Side-chain swaps in a nanobody against a Micrococcales restriction endonuclease

The target is a restriction endonuclease from Micrococcales, or possibly one domain of it.

Target sequence: MPPNHYRAGADFEREVRAHLIRHGYEVIRSAGSKTKVDLLAFKTGQVLVIQCKRNGSLPPAERVEVRRIAALIPTALPLLAARPGITFNMLTGDGPHDRTPWAPDPKETP

Starting nanobody, numbered sequentially rather than by an antibody scheme: QVQLQESGGGLVQAGSSLRLACAATGSNLLILRGGWYRQAPGKQRGMVAIINFLGTAEYADSVKGRFTISRDNAKNTVYLQMNSLKPEDTATYYCHALILVGIGTPSSQRSYWGQGTQVTVSS

Computed backbone of the complex, before any changes:
Amino acid sequence: MPPNHYRAGADFEREVRAHLIRHGYEVIRSAGSKTKVDLLAFKTGQVLVIQCKRNGSLPPAERVEVRRIAALIPTALPLLAARPGITFNMLTGDGPHDRTPWAPDPKETP
Amino acid sequence: QVQLQESGGGLVQAGSSLRLACAATGSNLLILRGGWYRQAPGKQRGMVAIINFLGTAEYADSVKGRFTISRDNAKNTVYLQMNSLKPEDTATYYCHALILVGIGTPSSQRSYWGQGTQVTVSS
């Protein structure tokens, strides 16, 4: 019997990765089951430190950790990726409402 | 339109303190990174201090321990507290800010410079 919740979480992370690649980022996805950050994405002059939670609910310790890691790199943004579709928010503080909507630039048409 | 207003410069004696302020005016803005740069006659403009929205600060070696950068997000203002001023600190000080207006995207971030404020430290 497949573990649907496990697969759905990993599938979301892969979907977010593919999305950012289409928007011009190099993306590294964390390996293993216990990582501090799900995705690291970057392009010239920009670094994104990303935690993925489909339901948009990021525990306080994880909010603090994503922000701490992003703070190590002056150009990095701490992001939460969530449903519906793929939405991003910058974590502008440690509180659950300290969020500012963020999006990658529109991709260029072929 | 977003504008940066600098204040707090002046003529002081060595050993004195000054506090520079850089206020960003505009609606729905977030200063992602703010900072101070300085330029003395005949020299290139150099970084003095920068601070990002997470509170991470970086300083030029020549000012570490004497200058402190801080920010007030509610007022969209970045401050530079300059203590133990030396004649070598004499320069025009420029505020720089990387600012988001509205929904953040890489293309919506814009760089702004202030017009400069003079700091003169006499011996």

The structures and all changes in binding described here are predictions, not measurements.

1. With the starting nanobody as the reference, the first candidate has phenylalanine in place of Leu32 in CDR1 and isoleucine in place of Ser107 in CDR3. Leu32 grazes target Leu77 and Met90, while Ser107 hydrogen-bonds to target Asp105 through both backbone and side chain. The pair is expected to reduce affinity sharply. No reliable pose emerges; the lost hydroxyl may matter, but either swap could be responsible.

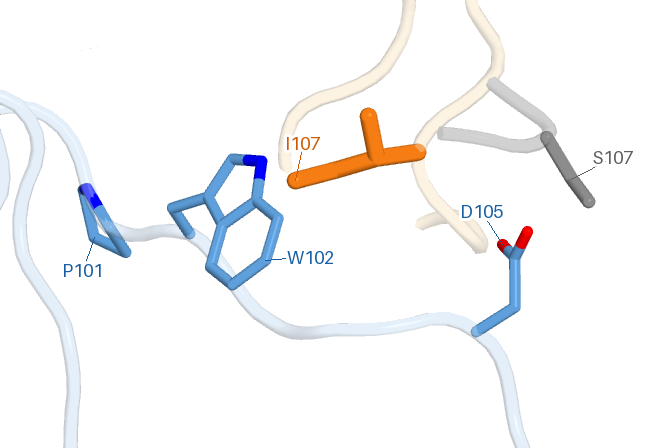
Isoleucine (orange) in place of Ser107 (gray), overlaid on the reference pose, with target Pro101, Trp102 and Asp105 (blue). These views use one predicted model apiece and draw its polar contacts as dashes; only those that persist from model to model count as bonds in the text.

2. Phenylalanine in place of Ser107, the partner of target Asp105, is the only swap. It is expected to reduce affinity greatly, and the binder cannot be placed with confidence. A bulky ring without a hydrogen-bond donor probably suits the carboxylate poorly.

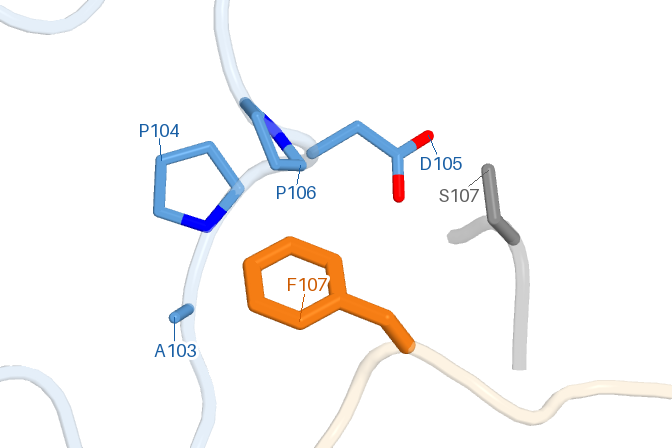
Phenylalanine in place of Ser107, overlaid on the reference pose near target Pro104 and Asp105.

3. This candidate puts arginine in place of Leu30, a CDR1 residue brushing target Met90 and Thr92, and alanine in place of Ser107, which bonds to target Asp105. Together they are expected to reduce affinity. The pose is uncertain, but all three replacements of Ser107 remove its hydroxyl, a plausible shared cost.

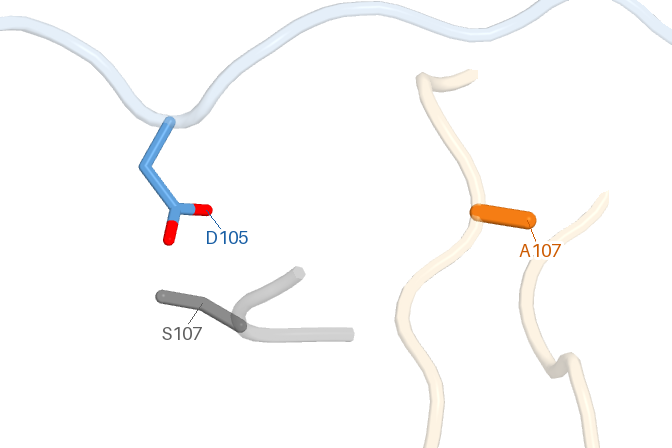
Alanine in place of Ser107, overlaid on the reference pose beside target Asp105.

4. Isoleucine in place of Leu32 accompanies arginine in place of Leu54 in CDR2. Leu32 lightly touches target Leu77 and Met90; Leu54 rests against target Pro78 and the helix residues Arg67, Ala70 and Ala71. A large reduction in affinity is expected. Repulsion from target Arg67 is conceivable, though there is no dependable pose and neither swap is tested alone.

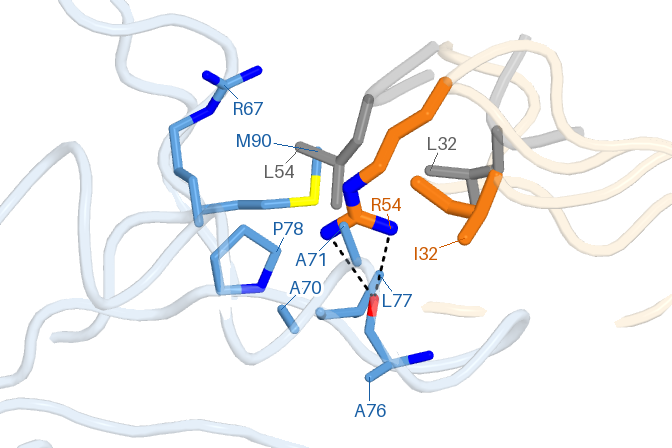
Arginine in place of Leu54 and isoleucine in place of Leu32, with target Arg67, Ala71, Leu77 and Met90.

5. Leucine goes in place of Gly104, whose backbone pairs CDR3 with the backbone of target Pro101 and Ala103. This is expected to reduce affinity severely. No convincing pose results, perhaps because such close pairing needs glycine's small size and flexibility.

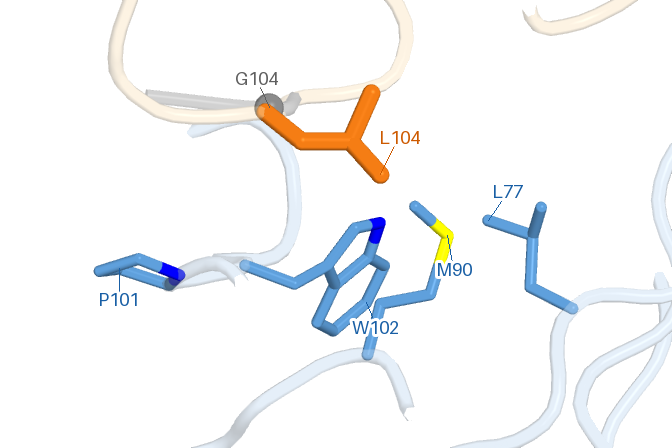
Leucine in place of Gly104, with target Pro101 and Trp102.

6. CDR2 takes methionine in place of Phe53 and valine in place of Leu54. Phe53 lies against target Leu77, Pro78 and Thr92, and Leu54 against the target's helix and Pro78. The swaps are expected to reduce affinity. The new contacts are unresolved, but both replacements are nonpolar, suggesting that shape matters as well as hydrophobicity.

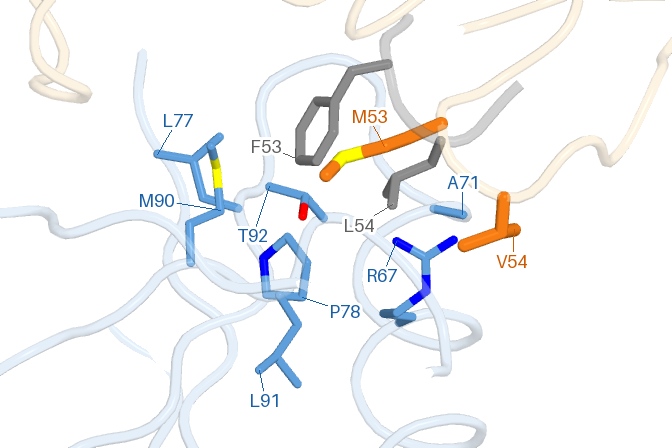
Methionine in place of Phe53 and valine in place of Leu54, with target Ala71, Leu77 and Pro78.

7. Glycine in place of Phe53 removes the ring that covers target Leu77, Pro78 and Thr92. Affinity is expected to fall steeply. The pose is undetermined; lost nonpolar packing and a looser loop are likely causes.

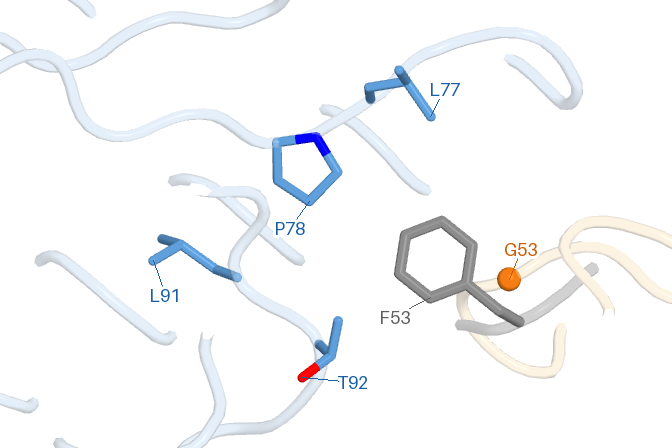
Glycine in place of Phe53, overlaid on the reference pose with target Leu77, Pro78 and Thr92.

8. CDR3 receives methionine in place of Leu100, which contacts target Met90, and proline in place of Ser108, which has no lasting partner. The combination is expected to enhance affinity and becomes the reference. In a shifted pose, Met100 meets target Trp102, and Pro108 meets target Asp105 and Pro106. Binder Leu32 settles onto target Leu77 and Met90, and binder Arg33 bonds to the backbone of target Gly45. Meanwhile, binder Leu54 leaves target Arg67, and binder Ile103 and Gly104 lose their hold on target Pro101. Proline may stiffen the loop while methionine adapts to the surface, but their contributions cannot be separated.

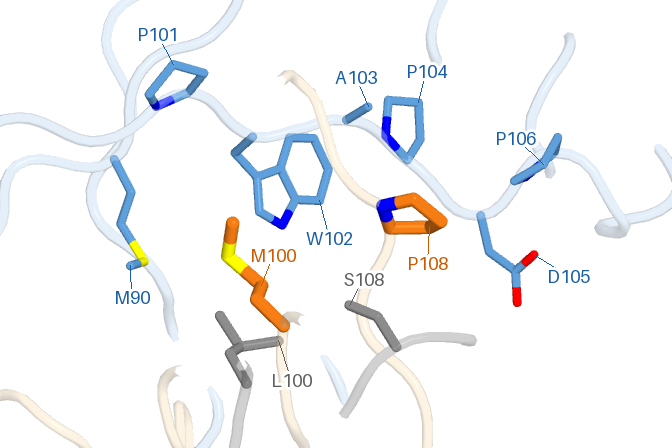
Methionine in place of Leu100 and proline in place of Ser108, with target Met90, Trp102, Asp105 and Pro106.

9. Isoleucine is tried in place of Leu30, which now only skims target Met90. Predicted affinity is about the same, so the reference stands. Ile30 packs against target Met90 and Thr100, yet these added contacts bring no evident benefit.

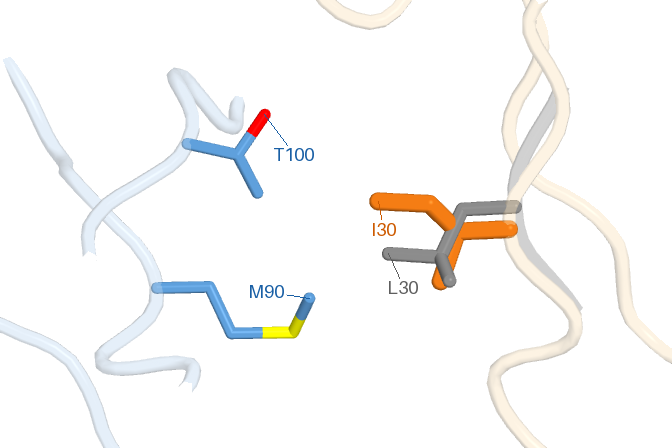
Isoleucine in place of Leu30, with target Met90 and Thr100.

10. Aspartate in place of Leu54 comes with glycine in place of Thr105 in CDR3. Leu54 sits on target Ala70, Ala71 and Pro78, while Thr105 just reaches target Pro101. These swaps are expected to reduce affinity greatly, and they yield no trustworthy pose. A charge on a nonpolar patch, a floppier CDR3, or both could be the cause.

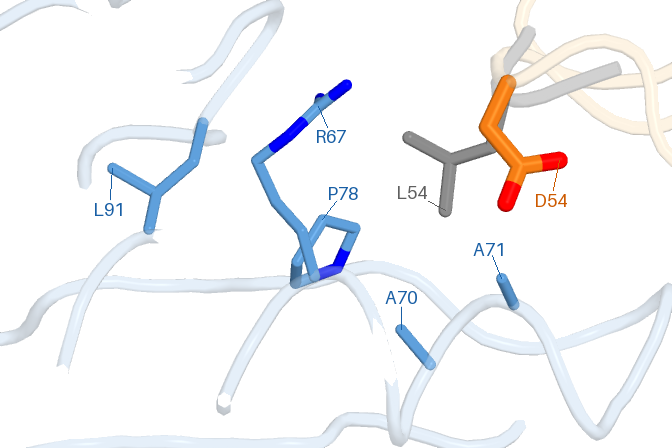
Aspartate in place of Leu54, overlaid on the reference pose with target Arg67, Ala70, Ala71 and Pro78.

11. Glutamine in place of Leu54 alters the same contact with target Ala70, Ala71 and Pro78. It is expected to leave affinity essentially unchanged and is not kept. Gln54 stays against target Ala71 and hydrogen-bonds to target Arg67, which may offset the lost packing.

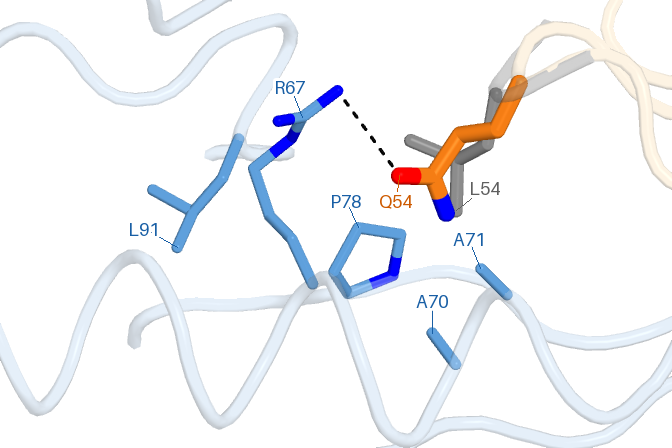
Glutamine in place of Leu54, with target Arg67 and Ala71.

12. This candidate carries valine in place of Thr105, at the fringe of target Pro101. Little change in affinity is expected, and threonine stays. Valine makes the same marginal contact, so the hydroxyl probably contributes little.

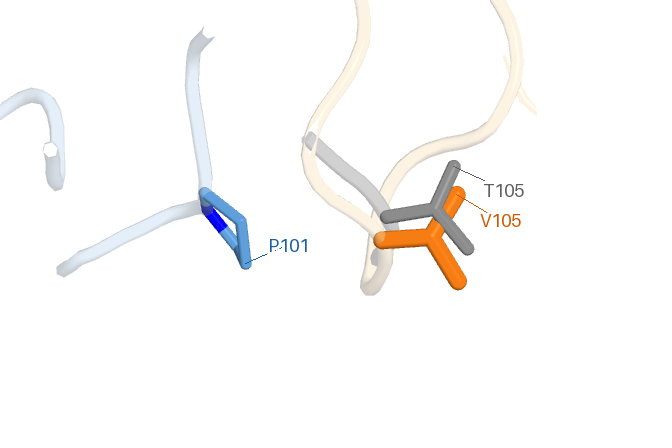
Valine in place of Thr105, with target Pro101.

13. Phenylalanine in place of Glu58 in CDR2 is paired with asparagine in place of Leu98 in CDR3. Glu58 leans on target Pro74, and Leu98 grazes target Gln46. The pair is expected to enhance affinity greatly, and both swaps enter the reference. Phe58 spreads over target Leu72, Ile73 and Pro74, whereas Asn98 only brushes target Gly45. Binder Asn52 moves its hydrogen bond from the backbone of target Pro74 to that of Ala71. Binder Leu54 and Met100 pick up target Arg67 and Met90 respectively, and binder Thr56 stops packing against target Ala71 and Pro74. A ring plausibly suits this nonpolar stretch better than a carboxylate, although Asn98 may share the credit.

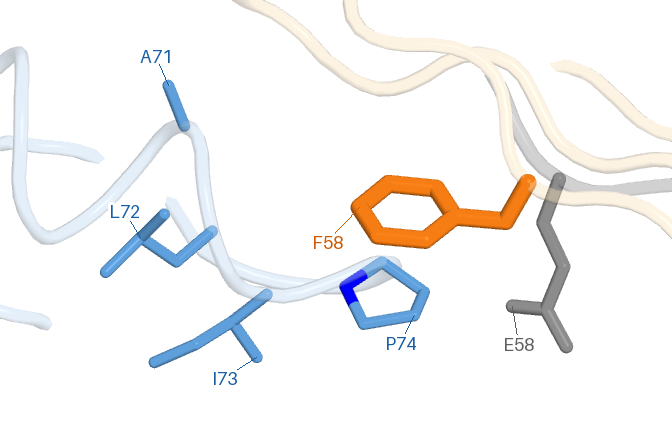
Phenylalanine in place of Glu58, with target Leu72, Ile73 and Pro74.

14. The binder's CDR3 gets phenylalanine in place of Ile103, which scarcely reaches target Thr100, and serine in place of Pro106, which rests on target Pro101. This is expected to reduce affinity. Phe103 packs against target Thr100 and binder Gln109 hydrogen-bonds to target Trp102 and Ala103, but Ser106 finds no stable partner. Binder Ile50, Ser107 and Pro108 also lose contacts with target Pro74, Ala103 and Asp105 respectively. Losing proline's rigidity may unsettle the loop, though the larger ring could also disturb it.

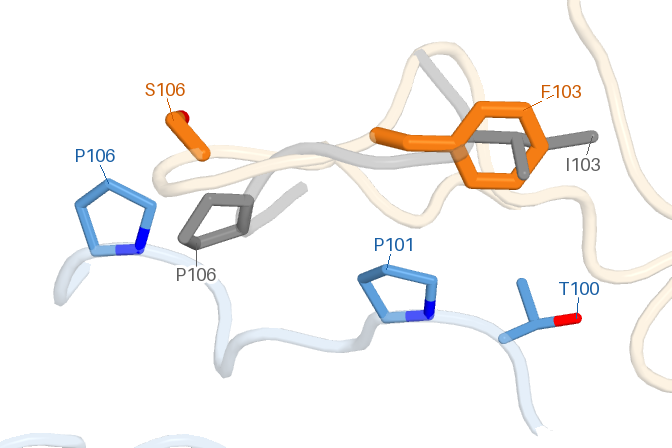
Serine in place of binder Pro106 and phenylalanine in place of Ile103, near target Thr100 and Pro101, with the reference overlaid on the new pose.

15. Tyrosine goes in place of Arg33, a CDR1 residue now lying against target Thr75. The swap is expected to enhance affinity and is carried forward. Tyr33 keeps that contact, packs against target Gly45 and hydrogen-bonds to its backbone. A rigid ring with a polar tip seems well suited to bridging these two target loops.

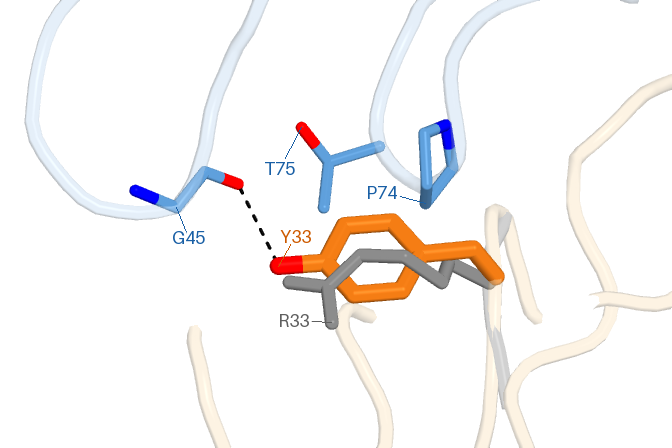
Tyrosine in place of Arg33, with target Gly45, Pro74 and Thr75.

16. Tyrosine in place of Leu32 is combined with arginine in place of Tyr33. Leu32 contacts target Leu77 and Met90, and Tyr33 spans target Gly45 and Thr75. Sharply reduced affinity is expected. Tyr32 keeps leucine's partners, but Arg33 retains only target Thr75. Binder Asn52 loses target Ile73 and Pro74, and binder Phe53 loses target Leu77, although binder Met100 gains target Trp102. Undoing the previous swap probably explains part of the drop, and the bulkier Tyr32 may also displace CDR2.

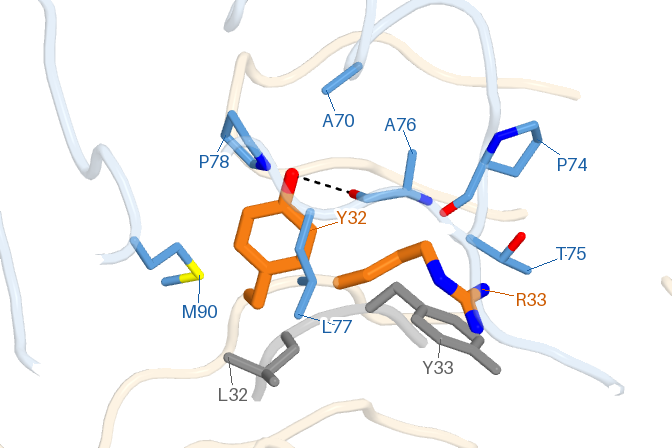
Arginine in place of Tyr33 and tyrosine in place of Leu32, with target Thr75, Leu77 and Met90.

17. Glutamate in place of Phe53 joins tyrosine in place of Arg110 in CDR3. Phe53 covers target Leu77, Pro78, Met90 and Thr92, while Arg110 forms a salt bridge with target Asp105. The two are expected to reduce affinity severely. No credible pose remains; putting charge on a hydrophobic patch and removing the ion pair could each contribute.

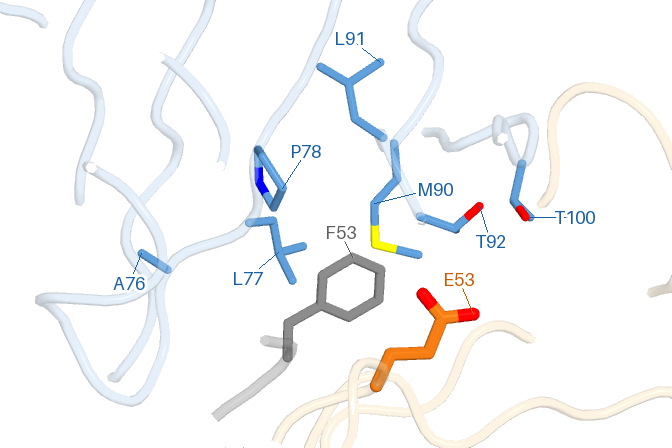
Glutamate in place of Phe53, with target Leu77, Pro78, Met90 and Thr92.

The best design overall is candidate 15, which differs from the start by Tyr33, Phe58, Asn98, Met100 and Pro108. Together these swaps are expected to enhance affinity greatly, and the interface is modelled with confidence.

Final sequence: QVQLQESGGGLVQAGSSLRLACAATGSNLLILYGGWYRQAPGKQRGMVAIINFLGTAFYADSVKGRFTISRDNAKNTVYLQMNSLKPEDTATYYCHANIMVGIGTPSPQRSYWGQGTQVTVSS

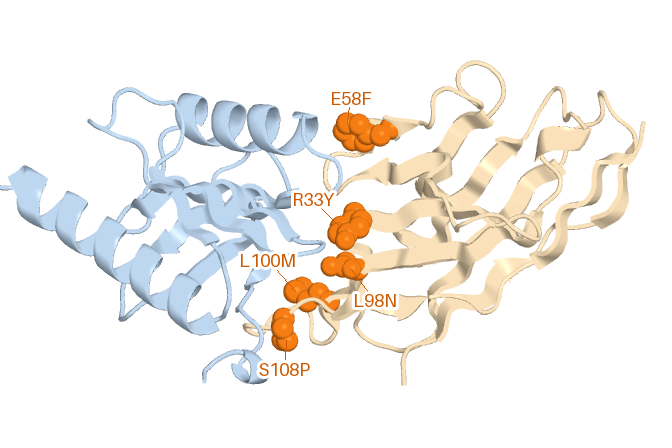
The final complex, with the target pale blue, the binder pale orange and side chains that differ from the start as orange spheres.

For this target, the predictions favor nonpolar cover on two patches. Binder Phe53, supported by Leu32 and Met100, covers the surface around target Leu77, Pro78 and Met90, while a second ring, Phe58, covers target Leu72 to Pro74. Binder position 54 accepts leucine or glutamine against the helix. Nearby, the target's backbone takes hydrogen bonds from polar side chains: Gly45 from binder Tyr33 and, in the final model, Asn98; Ala71 from binder Asn52 and Thr56; and Ile73 from Asn52.

In CDR3, the favored arrangement has prolines at 106 and 108, Ser107 paired with the backbone of target Ala103, Gln109 bonded to target Gln46, and positively charged Arg110 beside target Asp105. Conservative swaps at binder positions 30 and 105 make little predicted difference. The clearest things to avoid in the binder, each tested on the starting design, are stripping the Phe53 side chain and adding bulk at Gly104 or Ser107. Paired swaps also argue, less firmly, against charge at 53 or 54, aromatic rings at 32, and giving up Pro106 or Arg110.